# Designing a minibinder for GDP-mannose pyrophosphatase

The target is GDP-mannose pyrophosphatase from Vibrionaceae.

Target sequence: MLNIMELPMSTKTLYQWKCFSIEQEHHQLPDGRNIEFTTVKHPGAVIIVPINHSGDLVLVHQYRPAIKQWILEFPAGTLESKEDILNCAKRELAEEVNLKAESWQSLGELLPVPGFCDEVQYLFLAQGLSETAGELDDDEVIEVVTMSVNEFEQKVLKNEIQDGKTLATYLKIKMMGIV

Starting binder sequence: MTLREQLEEAFGKDDPDMQQLRDLMVDLVEEYEAGENSEEDARRFGNEAQAILYALNLLQAYKYGRPY

The predicted pose of the binder on its target:
Amino acid sequence: MLNIMELPMSTKTLYQWKCFSIEQEHHQLPDGRNIEFTTVKHPGAVIIVPINHSGDLVLVHQYRPAIKQWILEFPAGTLESKEDILNCAKRELAEEVNLKAESWQSLGELLPVPGFCDEVQYLFLAQGLSETAGELDDDEVIEVVTMSVNEFEQKVLKNEIQDGKTLATYLKIKMMGIV
Amino acid sequence: MTLREQLEEAFGKDDPDMQQLRDLMVDLVEEYEAGENSEEDARRFGNEAQAILYALNLLQAYKYGRPY
């Protein structure tokens, strides 16, 4: 009836677009059960906390059509195919806020959708900021905002910071004593 | 209006990459409707549907929006 000559690790690709895919696999759970599970495969993303020489945070104010609002976010972006994670963070800092940084520190990782997507968000602190030669696209619905740590925390208390990745990353730098 | 037509209105009408993904959703729903609908069938349908729908939204954001 069943004739399994191979390891039960087979994976079926249901869809592929660039670095994104939908994969279906037989997975053995830690309790020994075997299930068929479907996962969205994601290339990953970076989230950057830029802190300037005054100790202020640099964010973006971004219009999100899905909620019809401008919201405050730390700069973030998706890894490109085979891109080094730190290089992605440097590229995204330059592209979104026109900055470069002298020092970079990993702040760990977030899993935004672990129920069915393997996206990892890699978190970075960027310090020693200076302007790059790059250009911001003035017709994009994104603005650079600088604010003090105290101002940011007051906005958190007033429910004016609502972006999940931004709140989670801020929690890490607060717990680490960086702010 | 059919499920296919609804998906076309919501997700990248005339986009071949989106069409493949929309077809996957239509096929999944048709397979589920034809099946016995056991609790395990429902769990697998829910997991696959959730993944496909998430992928549709993700590609929509990357092709036509700003994901980050």

Every structure here is a computed model of binder and target, and every binding outcome is a prediction, not a measurement.

## 1. D17P+L58G+Y68F

Problem: How does the starting binder, our current lead, respond to D17P+L58G+Y68F?

Solution: The mutant ranks far lower, and has no reliable pose. In the lead, binder D17 hydrogen-bonds to target Y15 and W17, L58 rests against target F20 and H42, and terminal Y68 hydrogen-bonds to target E119 and Q121. Proline can disturb a helix, glycine removes a nonpolar side chain, and phenylalanine lacks tyrosine's hydroxyl. Any of these could contribute.

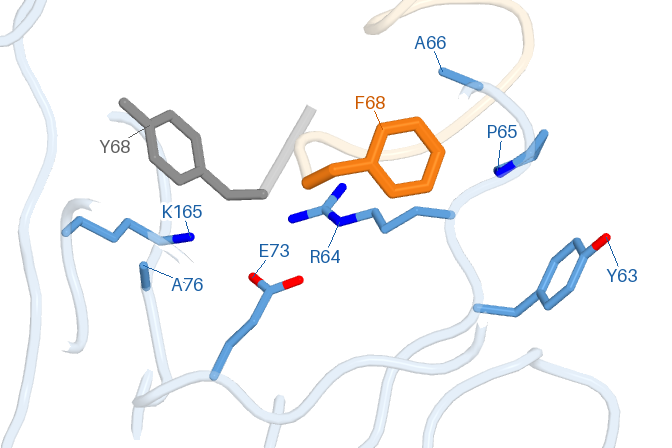
Y68F laid onto the lead's pose near target R64, A76 and K165, with the old side chain gray, the new one orange and target residues blue. Each close-up shows one of several predicted models, with close polar atoms joined by dashes; the text goes by what most predictions agree on, which may be fewer bonds.

## 2. L21F+L59Y

Problem: What happens with L21F+L59Y, which puts aromatic rings in the binder's helices 2 and 3?

Solution: The pair is expected to hurt binding. Binder F21 still touches target Y15, as leucine did, but Y59 keeps target W17 while losing Y15. Elsewhere, binder D17 trades its backbone hydrogen bond with Y15 for other contacts to that residue, and A51 meets target T38. The rings may shift the fit without improving it.

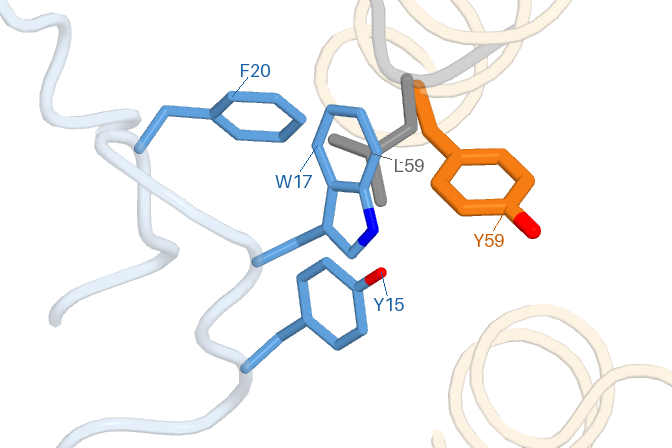
L59Y beside target Y15, W17 and F20.

## 3. L21F+Y62L

Problem: How does the binder fare with L21F+Y62L?

Solution: Predicted binding is severely impaired, and the model cannot place the mutant with confidence. In the lead, binder L21 touches target Y15, while Y62, in helix 3, lies against target W17, F20 and T78 and hydrogen-bonds to T78. Leucine offers neither a flat ring nor a hydroxyl, a plausible cost, although L21F may share the blame.

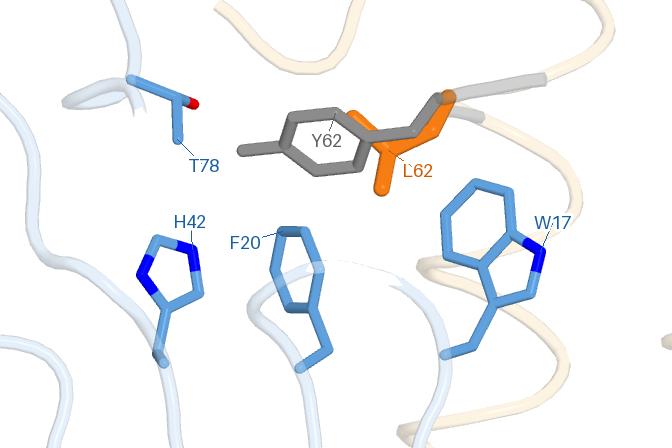
Y62L among target W17, F20, H42 and T78.

## 4. A55E

Problem: What does A55E, alone in the binder's helix 3, do?

Solution: It ranks far below the current lead, with no dependable pose. The original alanine sits against target I22, a hydrophobic neighbor. Glutamate is longer and charged, so it probably crowds this spot and gives up favorable contact with water without finding a partner.

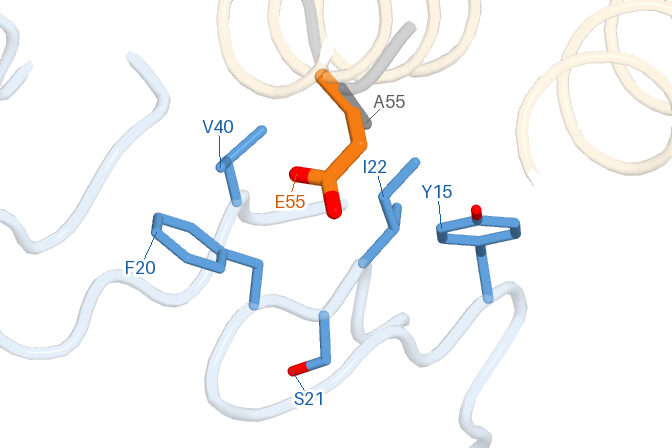
A55E near target F20, I22 and V40.

## 5. D17E+E48M+L59F

Problem: Where does the binder mutant D17E+E48M+L59F rank?

Solution: It falls far below the lead. Binder E17 preserves aspartate's contacts with target Y15 and W17, and F59 adds target F20 to those same neighbors. Binder M48 still touches target T38 but loses glutamate's hydrogen bond to target Q24. That bond may matter, though these modest differences do not fully explain so large a drop.

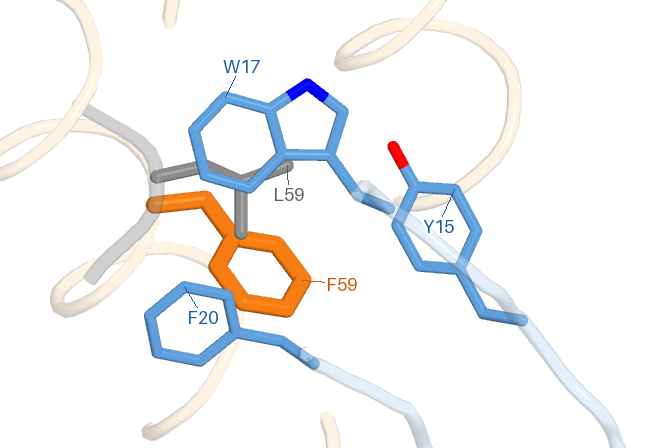
L59F next to target Y15, W17 and F20.

## 6. R44I+K63L

Problem: What comes of R44I+K63L, which swaps positive charges for hydrophobic side chains in binder helix 3?

Solution: The combination is expected to hurt badly, and its placement is uncertain. In the lead, binder R44 forms a salt bridge with target E36, and K63 lies along target W17. Branched side chains cannot copy the reach or charge of the originals, but this mutant does not separate the two effects.

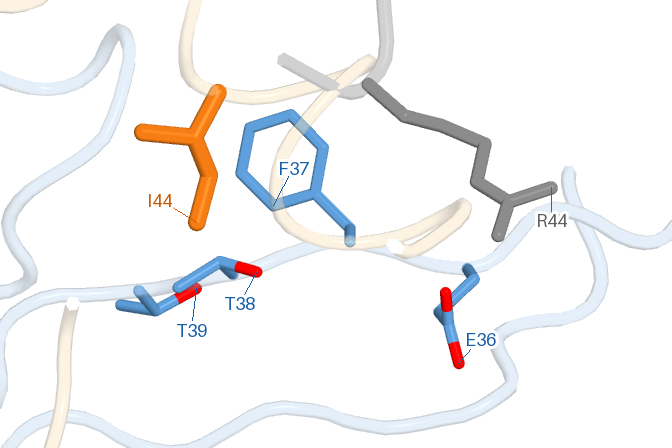
R44I laid onto the lead's pose near target E36, F37 and T38.

## 7. R44Q

Problem: What about the binder substitution R44Q on its own?

Solution: It is predicted to improve binding and becomes the current lead. The salt bridge disappears, with Q44 only grazing target E36, so that bridge appears dispensable. Farther along the helix, binder L59 moves from target Y15 to F20, and Y62 from target F20 to C19. A neutral, polar, helix-friendly residue may let the helix settle better, though that is an inference.

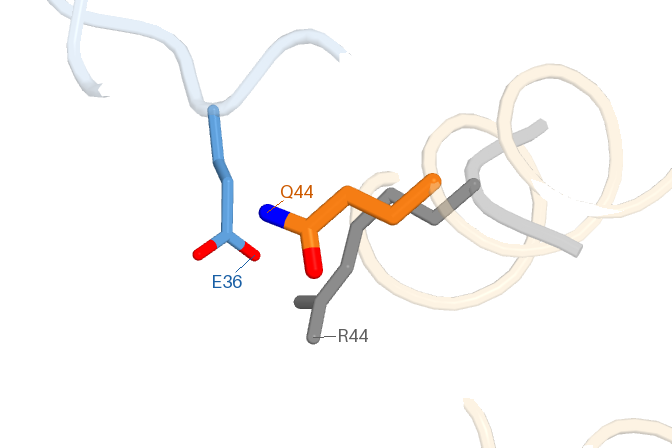
R44Q beside target E36.

## 8. G35A

Problem: What is the effect of G35A, in the loop before the binder's helix 3?

Solution: This mutant ranks much lower and yields no trustworthy pose. Binder G35 has no persistent contact with the target, so the interface does not explain the result. Glycine can adopt backbone angles that strain other residues, and this loop may need that freedom.

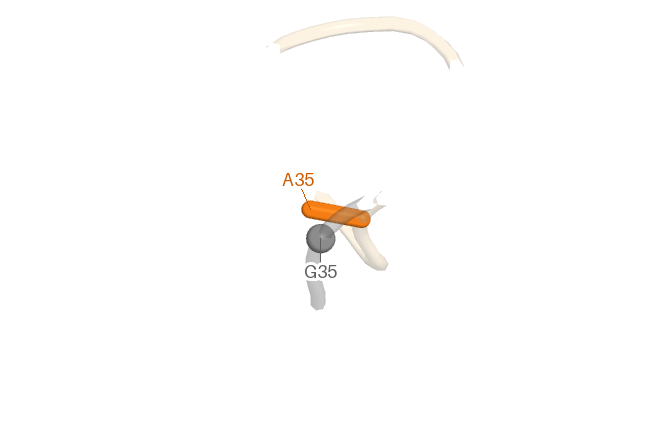
G35A, with no target residue close enough to be drawn.

## 9. A55L+L59M

Problem: How do A55L+L59M together affect the binder?

Solution: They are predicted to impair binding. Binder L55 adds target Y15 to alanine's neighbors, F20 and I22, while M59 keeps target W17 but loses F20. Other contacts vanish too: binder E48 with target L14, L58 with target H42, and Y62 with target C19. The extra bulk at 55 may prop the helix away, although methionine could also contribute.

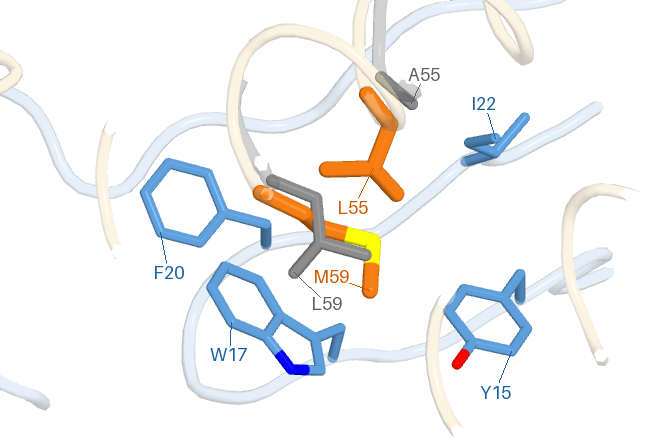
A55L+L59M facing target Y15, W17, F20 and I22.

## 10. E48P+I52L+A55L

Problem: How does binder helix 3 respond to E48P+I52L+A55L?

Solution: The mutant ranks far lower, and its binding mode is unresolved. In the lead, binder E48 touches target L14 and hydrogen-bonds to target Q24, while I52 and A55 both meet target I22. Proline cannot make that side-chain bond and tends to kink helices. It is a likely suspect, but the new leucines could also spoil the fit.

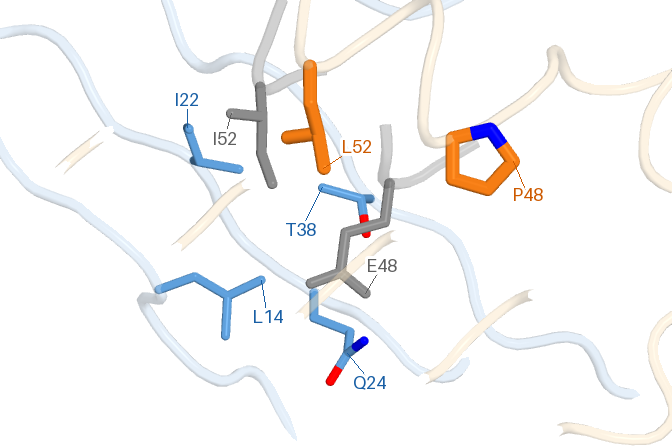
E48P+I52L near target L14, I22, Q24 and T38.

## 11. A55G+R66F

Problem: What follows from A55G+R66F, in the binder's helix 3 and tail?

Solution: A large loss of binding is predicted, with no convincing pose. Glycine removes the methyl group that meets target F20 and I22, and makes a helix less stable. Binder R66 hydrogen-bonds to target Q62 and forms a salt bridge with target E96, and phenylalanine's side chain can do neither. Both substitutions could be costly.

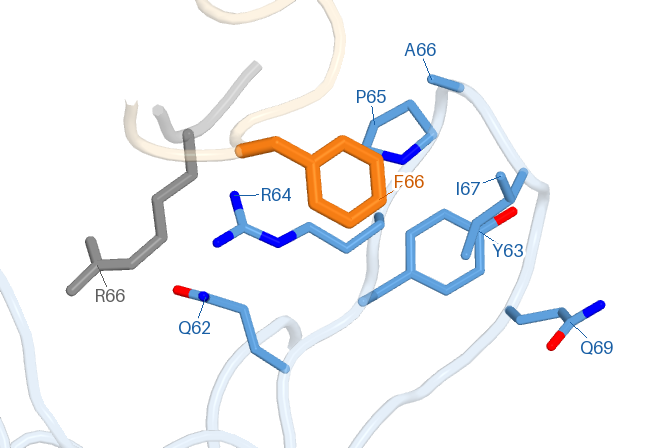
R66F laid onto the lead's pose near target Q62, Y63 and R64.

## 12. Y62N

Problem: What does the single binder substitution Y62N do?

Solution: It is expected to hurt binding greatly. Tyrosine in the current lead contacts target W17, C19 and T78, and hydrogen-bonds to H42 and T78. Asparagine touches only W17 and F20 and loses those bonds, while binder L59 regains target Y15. Polarity alone seems insufficient: the position apparently needs a ring that carries its polar group far enough.

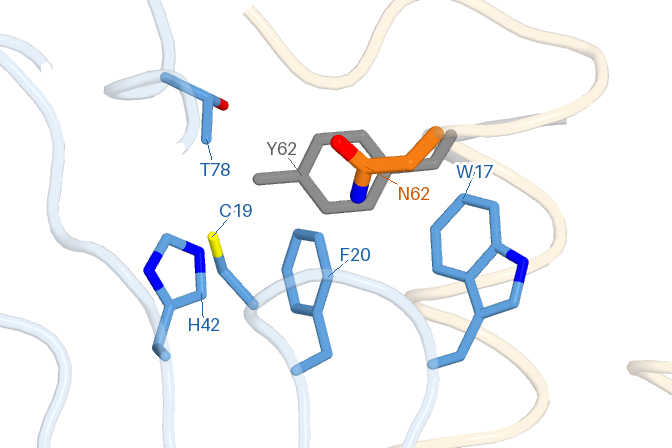
Y62N among target W17, C19, F20, H42 and T78.

## 13. D17G+Y62E

Problem: Where does D17G+Y62E leave the binder?

Solution: It ranks far below the lead, and no pose can be trusted. Glycine strips away the binder D17 side chain, which lies against target W17. Glutamate at binder position 62 puts a charge where a ring met target W17, C19 and T78. This fits the lesson of Y62N, though D17G may add its own penalty.

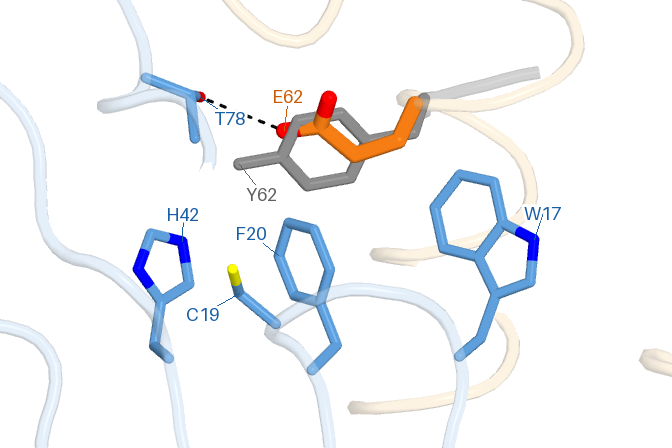
Y62E near target W17, C19, H42 and T78.

## 14. R22I+L53S

Problem: What happens with R22I+L53S, in the binder's helices 2 and 3?

Solution: The mutant ranks higher and takes over as the current lead, retaining R44Q. Neither position makes lasting contact with the target before or after, so contacts do not account for the gain. Trading a charge for a hydrophobic group at one site, and a hydrophobic group for a small polar one at the other, may suit the binder's own fold.

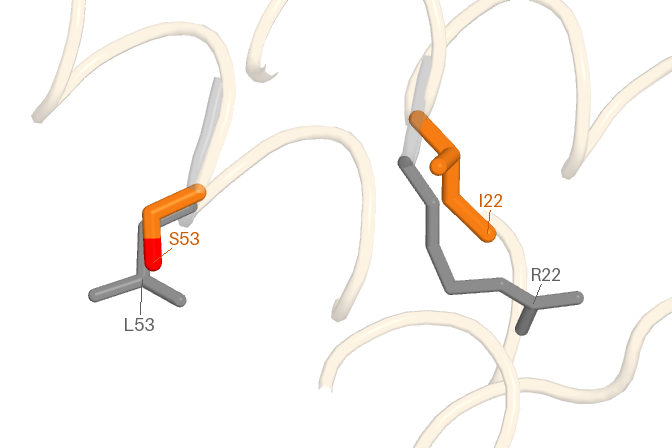
R22I+L53S, with no target residue near enough to be drawn.

## 15. A10T+L24M+P67A

Problem: What does A10T+L24M+P67A bring to the binder?

Solution: The set is expected to help, and all three substitutions join the current lead. Binder T10, in helix 1, stays clear of the target. M24, in helix 2, keeps leucine's contacts with target L14 and Y15, and A67 brushes target R64 as proline did. Flexible methionine may fit more comfortably, or the tail may relax without proline, but no single substitution can take the credit.

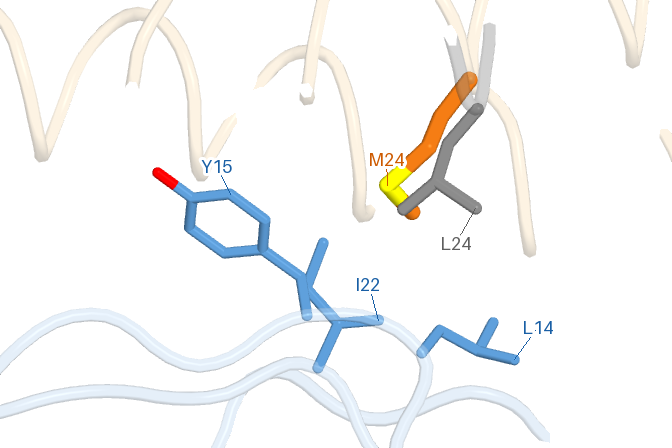
L24M beside target L14, Y15 and I22.

## 16. Q20K

Problem: How does Q20K, in binder helix 2, compare with the current lead?

Solution: Predicted binding is essentially unchanged, so the lead keeps glutamine. Both residues rest against target Y15. Each has a stretch of methylene groups that can lie along an aromatic ring, which may matter more here than the charge at the tip.

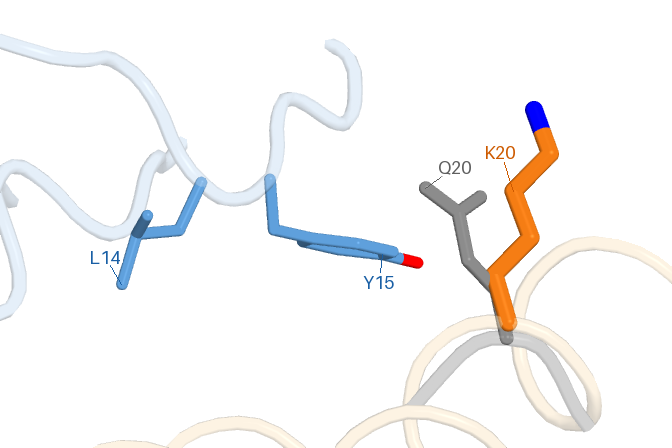
Q20K next to target L14 and Y15.

## 17. G35A

Problem: What does the binder's G35A do when made in the current lead?

Solution: Once again it ranks far lower. Neither glycine nor alanine holds a steady contact with the target. Seeing the same penalty in two backgrounds supports the inference that this loop needs glycine to shape the binder.

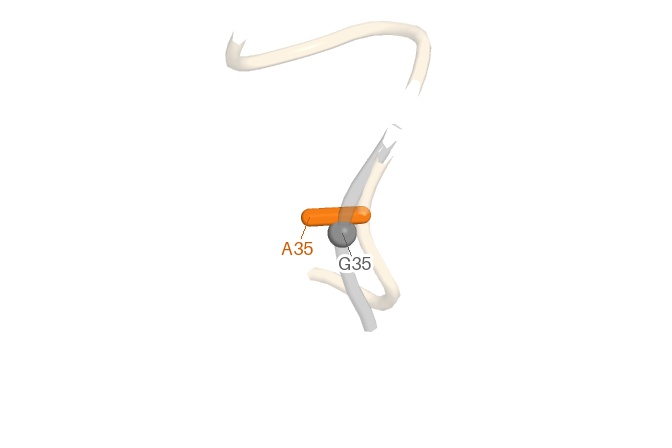
G35A, without any target residue close enough to be drawn.

## 18. E40Q+A55G+Y68H

Problem: How does the binder fare with E40Q+A55G+Y68H?

Solution: Binding is predicted to suffer heavily, and the mutant has no well-defined pose. In the lead, binder E40 only skims target I35 and E36, while A55 meets target F20 and I22. Binder Y68 nestles among target A45, A76, G77 and K165 and hydrogen-bonds to E119 and Q121. Shorter histidine may not reach those partners, but the effects cannot be separated.

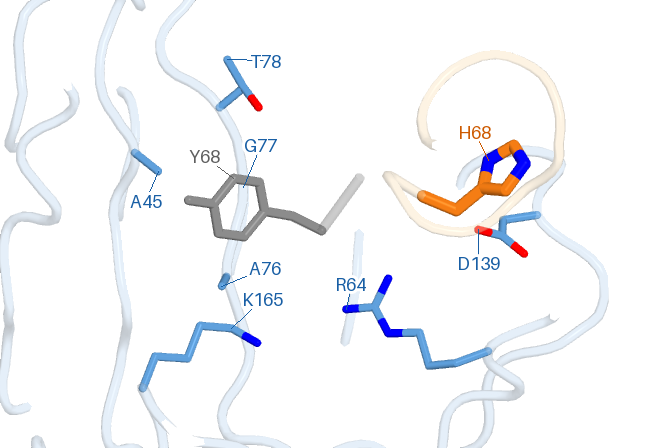
Y68H laid onto the lead's pose near target A45, A76, G77 and K165.

## What the predictions favor

The best design is mutant 15, carrying A10T+R22I+L24M+R44Q+L53S+P67A. It ranks far higher than the start, and its modeled interface is confident.

Final binder sequence: MTLREQLEETFGKDDPDMQQLIDMMVDLVEEYEAGENSEEDARQFGNEAQAISYALNLLQAYKYGRAY

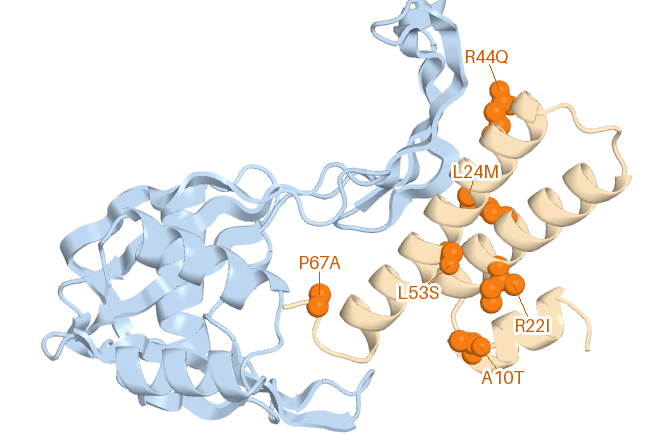
The final complex, with the target pale blue, the binder pale orange and side chains that differ from the start as orange spheres.

Binder helix 3 carries much of the interface. The predictions favor a small alanine at 55 against target F20 and I22, leucines at 58 and 59 around target F20, and tyrosine at 62 to cover target W17 and hydrogen-bond to H42 and T78. Binder Y54 adds a ring against target V40, V113, F116 and C117, though it is never varied. Polar residues hold the earlier part of the helix: binder R43 and N47 bond to the backbone of target E36 and T38, and E48 to target Q24. At 44, glutamine is preferred to arginine despite the lost salt bridge.

Helix 2 covers target L14, Y15 and W17 with hydrogen-bonding D17 and nonpolar L21 and M24, while position 20 accepts glutamine or lysine. In the tail, binder R66 pairs with target E96 and D139, and Y68 supplies a ring and bonds to target E119 and Q121. Both look worth keeping, although they are only changed alongside other residues.

The clearest things to avoid, each predicted from a single substitution, are glutamate at binder position 55, asparagine in place of Y62, and alanine in place of G35. Mutants with proline or glycine in the contacting helices, leucine at 55 or aromatic rings at 59 also rank lower, but always with other substitutions present. Overall, the predictions favor preserving the central contacts and making adjustments at the edges and within the binder itself.